# Holding on to a greasy, charged helical face

## The surface to be covered

Our target was a HEPN-like nuclease of the MAE_28990/MAE_18760 family, from *Microcystis*; the sequence used may be only one domain of it. The site is a helical face where aromatic rings lie close to both positive and negative side chains. That poses a mixed chemical problem: a binder must cover greasy surface without stranding the charges around it. Our binder was a small helical protein of 91 residues.

Everything here, structures and outcomes alike, was computed from models of the interface, and nothing was measured at the bench. Whether any of these designs really binds is unknown.

Target sequence: MSKDNKTIEIFQKNLDEDMAWRIKELSILKTKIPRQKGTEQDVLIRARITTLYAHWEGFIKYAAECYLQFVSLRKLNYHELDYCFVAF

Starting binder sequence: MSLREKLEEARDSIRERTEEARRAAKSPEDEIFVSFLIQMEEMVEAIIEDVDYLGPDEVFELLEEFRELLDRMSSDPEVPRIYDEVVERVR

Predicted structure:
């Protein structure tokens, strides 16, 4: 229980931190887009949309990696405690 | 309703779901689910900010591209189900 809580807590922190910097970057990009219609606005809107797509994909890949690491750690703990076989 | 207003309703609905999911989260799977909802909310917000520039055709093209990405990457069937509900509100 205590090790599982620490592992879950680290997993939650890693996801929150990754999400936070991605949201911050998108917010900064938003502030640089001019309100005046024109080529500059068009290019920067497209750049922000491209960044949004990249962040969506990057976060999903990172979360999958963190999840696989979490599952691996639980399997190690399970094997180390053979007398307590419990399905989760 | 206008496309902007529909998108704003979808964003608000996602936000309510995100708050509920965060309060209930207890497992890594729950945290991944919350993170997908946050990303959905941010994606819709970005589209709202550019909706007049994009227009309806491009908005729906972007939503379809994100759906395809979500389908490749998520193992939780509830995530694409919620996404499809959100998009349906916009149609």
């Amino acid at each position: 229980m205590s090790k599982d809580n620490k592992t879950i807590e680290i997993f939650q922190k890693n996801l929150d931190e990754d999400m936070a910097w991605r949201i911050k970057e998108l917010s900064i990009l938003k502030t640089k887009i001019p309100r005046q219609k024109g080529t500059e606005q068009d290019v920067l809107i497209r750049a922000r949309i491209t960044t949004l797509y990249a962040h969506w994909e990057g976060f999903i890949k990172y979360a999958a990696e963190c999840y696989l690491q979490f599952v691996s750690l639980r399997k190690l703990n399970y094997h180390e405690l053979d007398y307590c076989f419990v399905a989760f | 309703m206008s496309l902007r207003e529909k998108l704003e309703e979808a964003r608000d609905s996602i936000r309510e779901r995100t708050e509920e999911a965060r309060r209930a989260a207890k497992s890594p799977e729950d945290e991944i689910f919350v993170s997908f909802l946050i990303q959905m909310e941010e994606m819709v917000e970005a589209i709202i900010e550019d909706v007049d520039y994009l227009g309806p055709d491009e908005v729906f093209e972007l939503l379809e591209e994100f759906r395809e990405l979500l389908d490749r990457m998520s193992s939780d069937p509830e995530v694409p189900r919620i996404y499809d509900e959100v998009v349906e509100r916009v149609r």

In the starting model, binder helices 2 and 3 did most of the work. On helix 2, Phe36 lay against the target's Ile60 and Met43 against its Trp56, while Glu49 and Asp50 paired with target lysine and arginine. On helix 3, Phe66, Leu69 and Leu70 covered the target's Trp56.

## Along helices 2 and 3

The first mutant was K26Q/E31K/E58D/E65Y. Binder Glu31, on helix 2, touched the target's Phe11 and hydrogen-bonded to its Gln12. Lys26 had no lasting contact, and Glu58 and Glu65 only grazed the target's Arg46 and Tyr53. Against the starting design, the mutant was predicted to be weaker, so the start was kept. The model gave no reliable placement for the new side chains, so the contacts cannot say which substitution mattered.

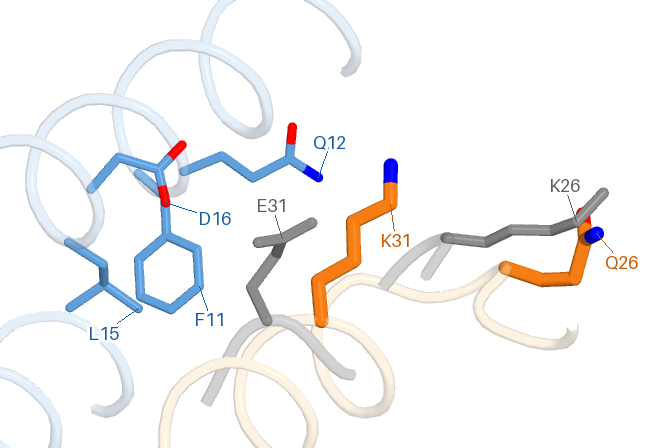
Close-up of E31K and K26Q near the target's Phe11, Gln12, Leu15 and Asp16, with the old side chain gray, the new one orange and target residues blue. In every panel, a dashed line is a polar contact in that particular model; the text follows the consensus of the predictions, so the two can differ.

Next came E29L/A46H/L69V/M73D. Glu29 hydrogen-bonded to the target's Tyr67, Ala46 touched Leu52, Leu69 covered Tyr53, Trp56 and Glu57, and Met73 lay on Ile60 and Lys61. The predicted interaction with the target benefited, and this mutant became the best design so far. Leu29 still covered Tyr67, His46 reached Leu26 and Leu52, and Val69 added Ile60. Asp73 stayed on Lys61, though near the like-charged Glu57. The larger His46 side chain may have helped by covering more nonpolar surface, but the four changes were not separated.

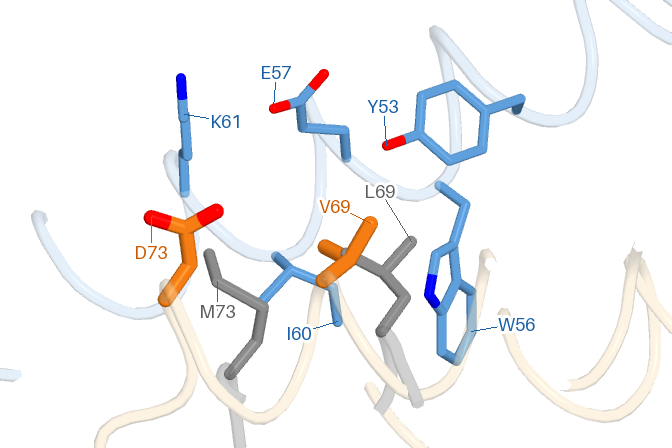
Close-up of L69V and M73D with the target's Tyr53, Trp56, Glu57, Ile60 and Lys61.

We then looked at E65M/L70F/S74V. Glu65 touched the target's Tyr53, Leu70 covered Trp56 and Ile60, and Ser74, in the loop after helix 3, brushed Ile60 and Phe88. With these substitutions the binder was predicted to hold the target more loosely than the best design so far, which was retained. Met65 and Phe70 kept the same partners, and Val74 merely brushed Ile60 and Cys84. The contacts do not explain the loss.

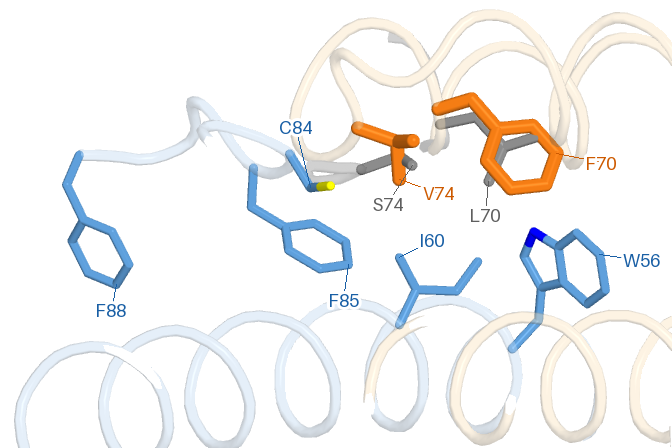
Close-up of L70F and S74V with the target's Trp56, Ile60, Cys84, Phe85 and Phe88.

The Q39A/E49L mutant changed two helix 2 positions. Gln39 lay on the target's Met19 and Phe59, and Glu49 made salt bridges to Lys30 and Arg48. It would seem that the pair left predicted affinity higher, and the mutant was carried forward. Ala39 now met Trp56 and Phe59, while Leu49 kept its packing on Lys30 without the salt bridges. A small nonpolar side chain at 39 probably suits those aromatic rings better than a polar one, though E49L came with it.

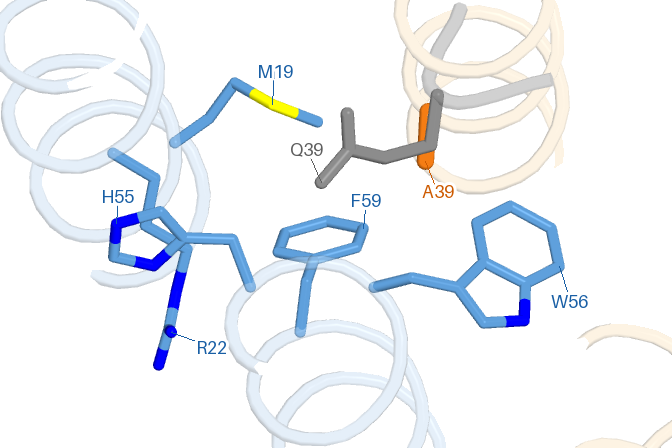
Close-up of Q39A with the target's Met19, Arg22, His55, Trp56 and Phe59.

## The aromatic patch and its charged rim

In F36L/D50V/R72W, three established contacts were altered. Phe36 lay on the target's Ile60 and Ala63. Asp50 held Arg48 in a salt bridge, and Arg72, on helix 3, did the same with Glu57 while hydrogen-bonding to Tyr53. For binding to the target, the combination was predicted to be severely harmful, and the best design so far stood. No dependable pose emerged. Valine and tryptophan cannot replace the lost charges, which is a likely part of the problem, but F36L was not tested apart from them.

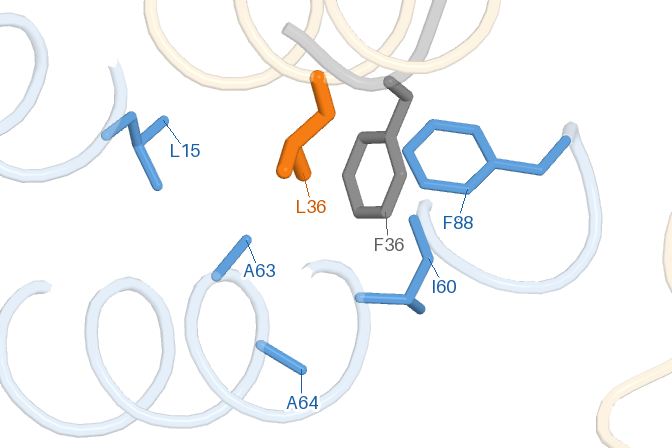
Close-up of F36L with the target's Leu15, Ile60, Ala63, Ala64 and Phe88.

The I32V/V69N/Y83W mutant spanned three helices. Ile32 touched the target's Leu15, Cys66 and Tyr67; Val69 covered Tyr53, Trp56, Glu57 and Ile60; Tyr83, on helix 4, lay on Trp56. This variant was predicted to associate with the target far less readily than the best design so far, which remained in place. Val32 only skimmed Phe11 and Ala63, Asn69 kept Tyr53 alone, and Trp83 found no stable partner. Polar asparagine was probably a poor match for the nonpolar surface around Trp56 and Ile60.

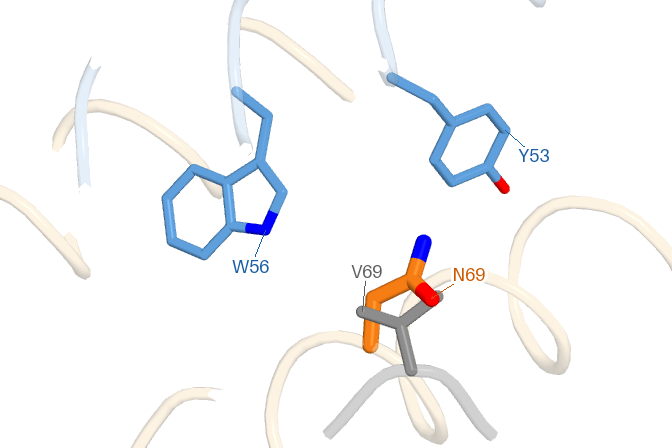
Close-up of V69N with the target's Tyr53 and Trp56, the old binder laid onto the new pose.

With F36E/M43F, we returned to Phe36 on the target's Ile60 and Ala63, and to Met43 on Trp56. Set against the best design so far, the mutant was predicted to be far weaker and was dropped. Glu36 touched Trp56 and Ile60, while Phe43 shifted to Leu52 and Tyr53. Placing a negative charge on this nonpolar surface is a plausible cause, although M43F may have contributed.

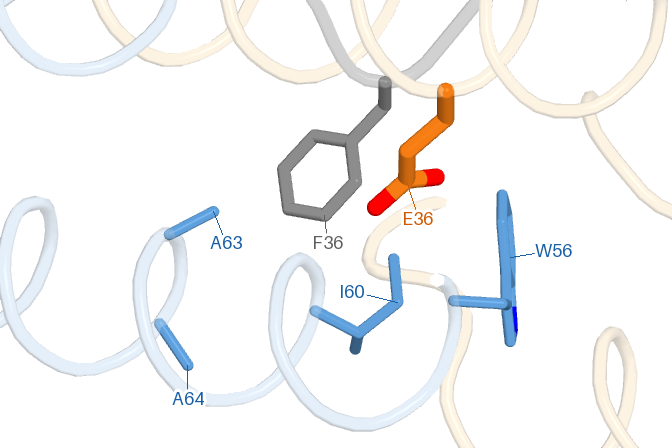
Close-up of F36E with the target's Trp56, Ile60, Ala63 and Ala64.

L49E/V69F/D73E restored the original glutamate at 49. Before the change, Leu49 packed on the target's Lys30, Val69 covered Tyr53, Trp56, Glu57 and Ile60, and Asp73 sat on Lys61 near Glu57. The predicted interaction suffered badly, and the best design so far was unchanged. The new side chains had no trustworthy placement. Phenylalanine may have been too bulky for the position valine filled, but the model cannot isolate that effect.

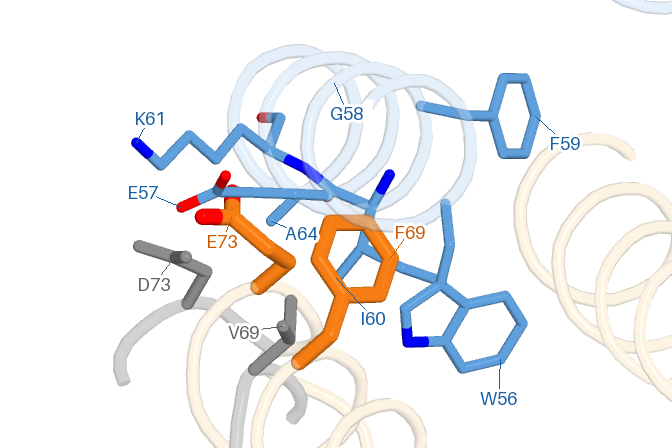
Close-up of V69F and D73E with the target's Trp56, Glu57, Ile60 and Lys61, the variant laid onto the earlier design's pose.

The S35L/L54R/D73I mutant touched both helices and the loop between them. Ser35 lay on the target's Phe59, Leu54 on Ile49, and Asp73 on Lys61. After these substitutions, the binder was predicted to hold the target much more loosely than the best design so far, which was kept. Its pose could not be trusted. Arginine at 54 would put a charge where a nonpolar side chain had met Ile49, one possible reason among three changes.

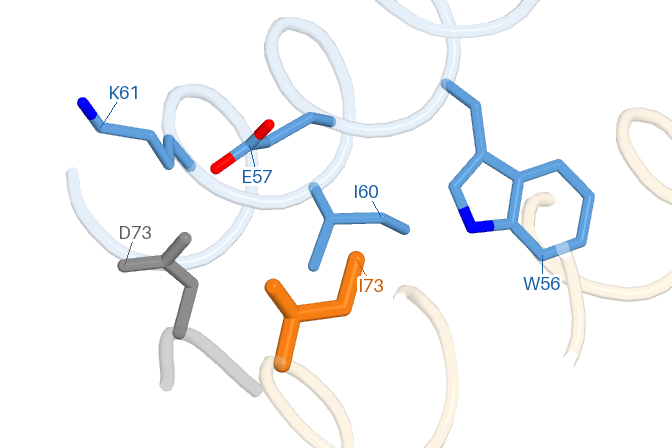
Close-up of D73I with the target's Trp56, Glu57, Ile60 and Lys61.

## The arginine corner and the neighboring loop

I38F/D50W/L54I/D76W combined four substitutions. Ile38 touched the target's Met19, Asp50 paired with Arg48, Leu54 lay on Ile49, and Asp76 rested on Tyr67. It would seem that the set left predicted affinity far lower, so the mutant was not carried forward. The model could not settle on a pose. Neutral tryptophan cannot form Asp50's salt bridge, which may account for some of the damage.

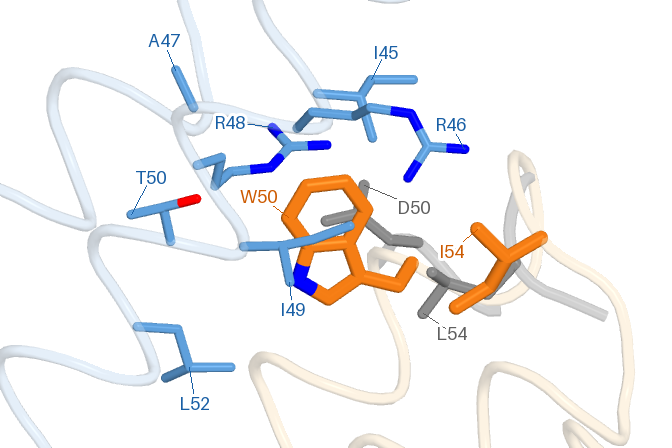
Close-up of D50W and L54I with the target's Ile45, Arg46, Arg48, Ile49 and Leu52, the variant laid onto the earlier design's pose.

L54N/D73F was a smaller combination. Leu54 again began on the target's Ile49, and Asp73 on Lys61 with Glu57 nearby. For binding, the pair was predicted to be strongly harmful, and the best design so far held its place. Neither new side chain could be placed with confidence. Phenylalanine at 73 gives up the charge opposite to that of Lys61, a possible cost, but the two substitutions remain entangled.

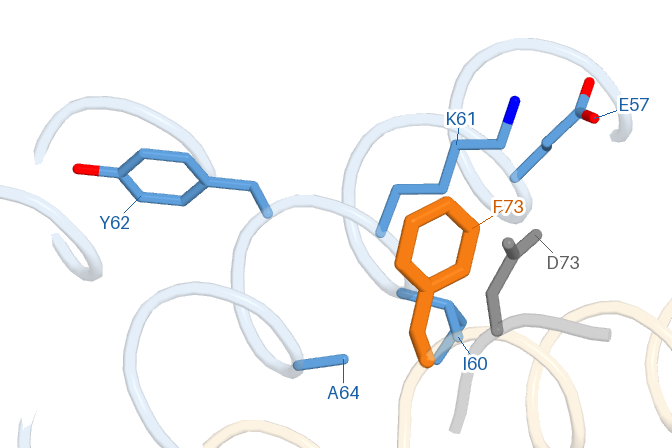
Close-up of D73F with the target's Glu57, Ile60, Lys61, Tyr62 and Ala64, the variant laid onto the earlier design's pose.

The next mutant was H46K/E58R/L70M. His46 lay on the target's Leu26 and Leu52, Glu58 made a salt bridge to Arg46, and Leu70 covered Trp56 and Ile60. The variant was predicted to associate with the target far less readily than the best design so far, which stayed. Its binding pose was unresolved. Arg58 would replace attraction to the target's Arg46 with repulsion, a likely but unisolated contribution.

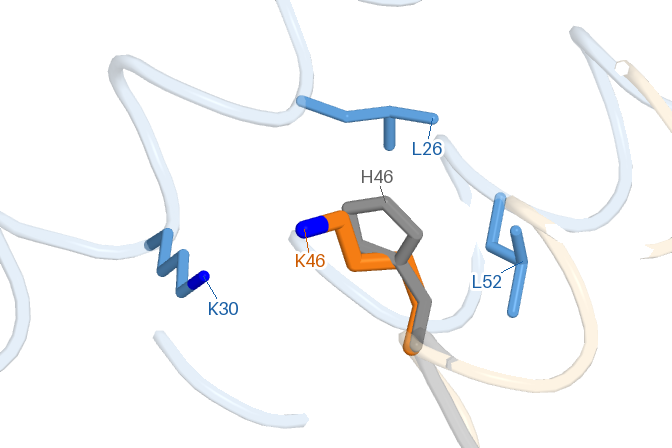
Close-up of H46K with the target's Leu26, Lys30 and Leu52, the variant laid onto the earlier design's pose.

I32V/Y53H/E65K brought valine back at 32. Ile32 touched the target's Leu15, Cys66 and Tyr67. Tyr53, near the end of helix 2, met Asp42 and Ile45 and hydrogen-bonded to Arg46, while Glu65 grazed the target's own Tyr53. Compared with the best design so far, this mutant was predicted to be stronger, and it took over that role. Val32 kept Tyr67, His53 met Gln41 and Ile45, and Lys65 packed on the target's Tyr53. Binder Asp50 now paired with Lys30 as well as Arg48, an added charge attraction that may have helped.

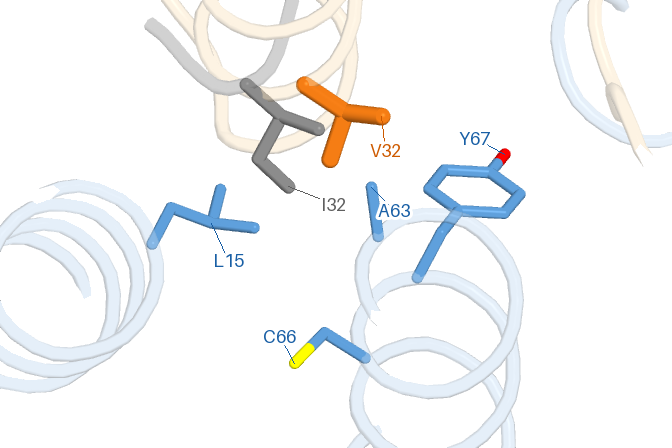
Close-up of I32V with the target's Leu15, Ala63, Cys66 and Tyr67.

## The tyrosine end and the helix junctions

In E31K/S75Y, Glu31 began with a hydrogen bond to the target's Gln12, and Ser75, in the loop after helix 3, barely met Ala64 and Tyr67. The predicted interaction was essentially unaffected, and the best design so far was retained. Lys31 only skimmed Gln12, but Tyr75 packed on Ala64, Tyr67 and Leu68. The larger ring's added contact may have offset what was lost elsewhere.

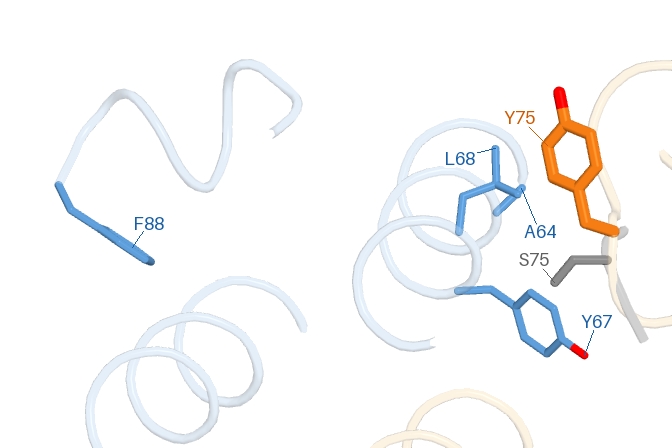
Close-up of S75Y with the target's Ala64, Tyr67, Leu68 and Phe88.

P28A/F66M/S75P altered both ends of the interface. Pro28 touched the target's Ile8 and Phe70. Phe66 covered Leu52, Tyr53 and Trp56, with its backbone hydrogen-bonded to Trp56, and Ser75 brushed Ala64 and Tyr67. After the changes, the binder was predicted to hold the target more tightly than the best design so far, and it replaced that design. Ala28 met Phe11, Tyr67 and Phe70; Met66 kept Trp56 and the backbone bond; Pro75 packed on Tyr67. Nonpolar proline may suit that ring better than serine, though the gain belongs to the whole set.

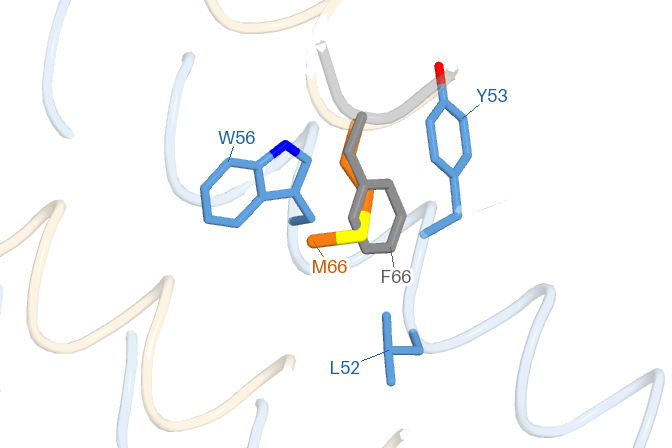
Close-up of F66M with the target's Leu52, Tyr53 and Trp56.

L49W/D50E/M66Y followed. Leu49 made a backbone hydrogen bond to the target's Lys30, Asp50 paired with Lys30 and Arg48, and Met66 lay on Trp56. It would seem that these substitutions left predicted affinity lower, and the best design so far was kept. Trp49 packed on Lys30 and Arg48 but lost the backbone bond. Glu50 preserved both salt bridges, and Tyr66 regained Leu52 and Tyr53. Nearby Met43 lost Met19, Leu52 and His55, perhaps because the bulkier new rings crowded it.

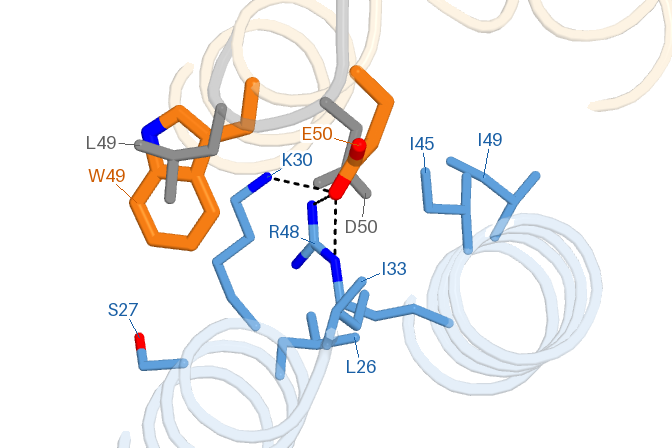
Close-up of D50E and L49W with the target's Leu26, Lys30, Ile45, Arg48 and Ile49.

The H53I/R72E/S74H mutant started from His53 on the target's Gln41 and Ile45, Arg72 in a salt bridge with Glu57, and Ser74 barely near Ile60. For binding to the target, it was predicted to be very harmful, and it was set aside. Ile53 kept only Ile45, Glu72 just grazed Lys61, and His74 had no steady partner. Reversing the charge at 72 removed the attraction to Glu57, a probable contributor.

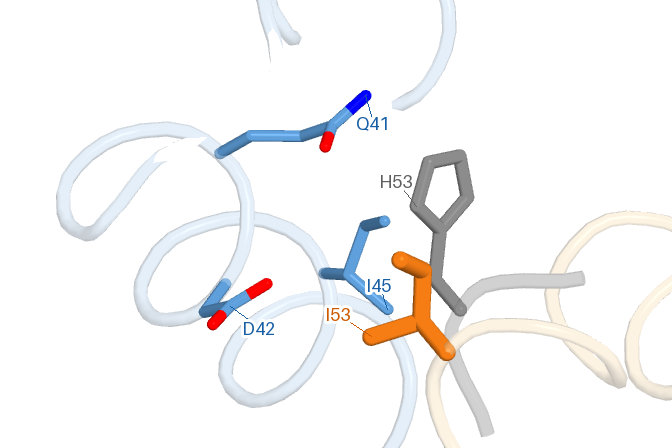
Close-up of H53I with the target's Gln41, Asp42 and Ile45.

E31F/S35L/L70R involved Glu31 on the target's Phe11 and Gln12, Ser35 on Leu15 and Phe59, and Leu70 on Trp56 and Ile60. This variant was predicted to associate with the target far less readily than the best design so far, which was left unchanged. No credible pose was found. Arg70 would put a charge against nonpolar surface, which may have hurt, but the other two changes cannot be cleared.

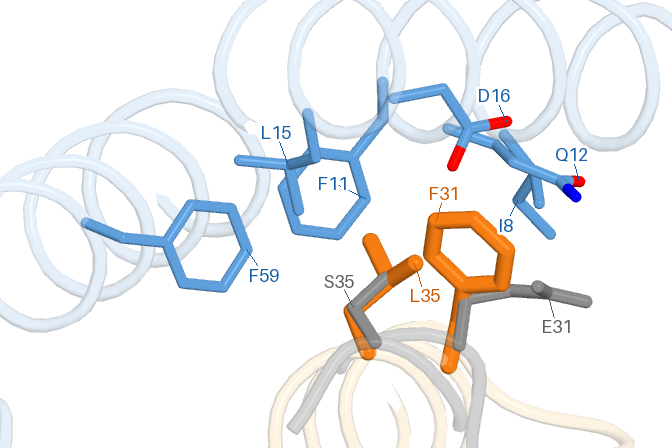
Close-up of E31F and S35L with the target's Ile8, Phe11, Gln12, Leu15 and Phe59.

The overall best was therefore the P28A/F66M/S75P mutant, built on the earlier gains. It was predicted to bind far better than the starting design.

Final binder sequence: MSLREKLEEARDSIRERTEEARRAAKSALDEVFVSFLIAMEEMVEHIILDVDHLGPDEVFELLEKMREVLDRDSPDPEVPRIYDEVVERVR

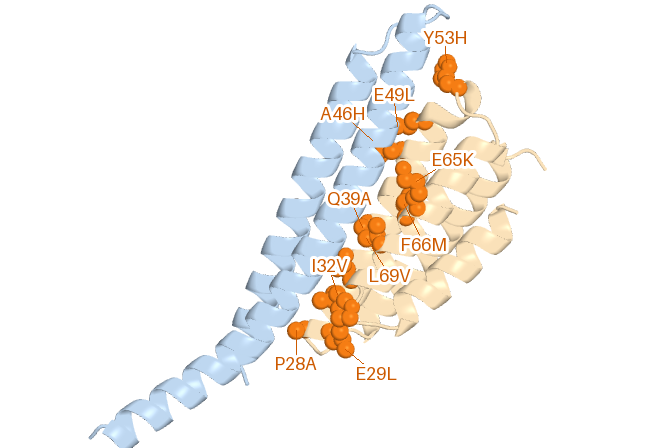
The whole final complex, with the target pale blue, the binder pale orange and the side chains that differ from the start as orange spheres.

## What this target wants from a binder

The predictions favor a nonpolar core on helices 2 and 3, facing the target's Trp56, Phe59 and Ile60. Binder Phe36, Ala39, Met43, Val69 and Leu70 supply it in the final model. Leucine or glutamate at 36, asparagine or phenylalanine at 69, and phenylalanine, methionine or arginine at 70 all appeared in weaker mutants. Because each came with other changes, these are cautions rather than proofs.

Around that core, charges should face their opposites. An acid at 50 suits the target's Lys30 and Arg48: valine and tryptophan there accompanied large predicted losses, while glutamate kept the salt bridges in a mutant that was still weaker. Arg72 suits Glu57, Glu58 suits Arg46, and Asp73 suits Lys61. Position 49 does not follow this simple rule, since leucine came with a gain despite losing two salt bridges.

Leu54 seems worth keeping against the target's Ile49, since arginine, isoleucine and asparagine there all sat in much weaker combinations. Some positions looked more forgiving: valine at 32 appeared in both a failing and an improved mutant, and lysine at 31 with tyrosine at 75 changed little. At the tyrosine end, small or nonpolar side chains such as Ala28, Leu29 and Pro75 fit the favored design. Above all, the predictions advise against putting charge into the aromatic patch, or neutral side chains where a salt bridge already holds.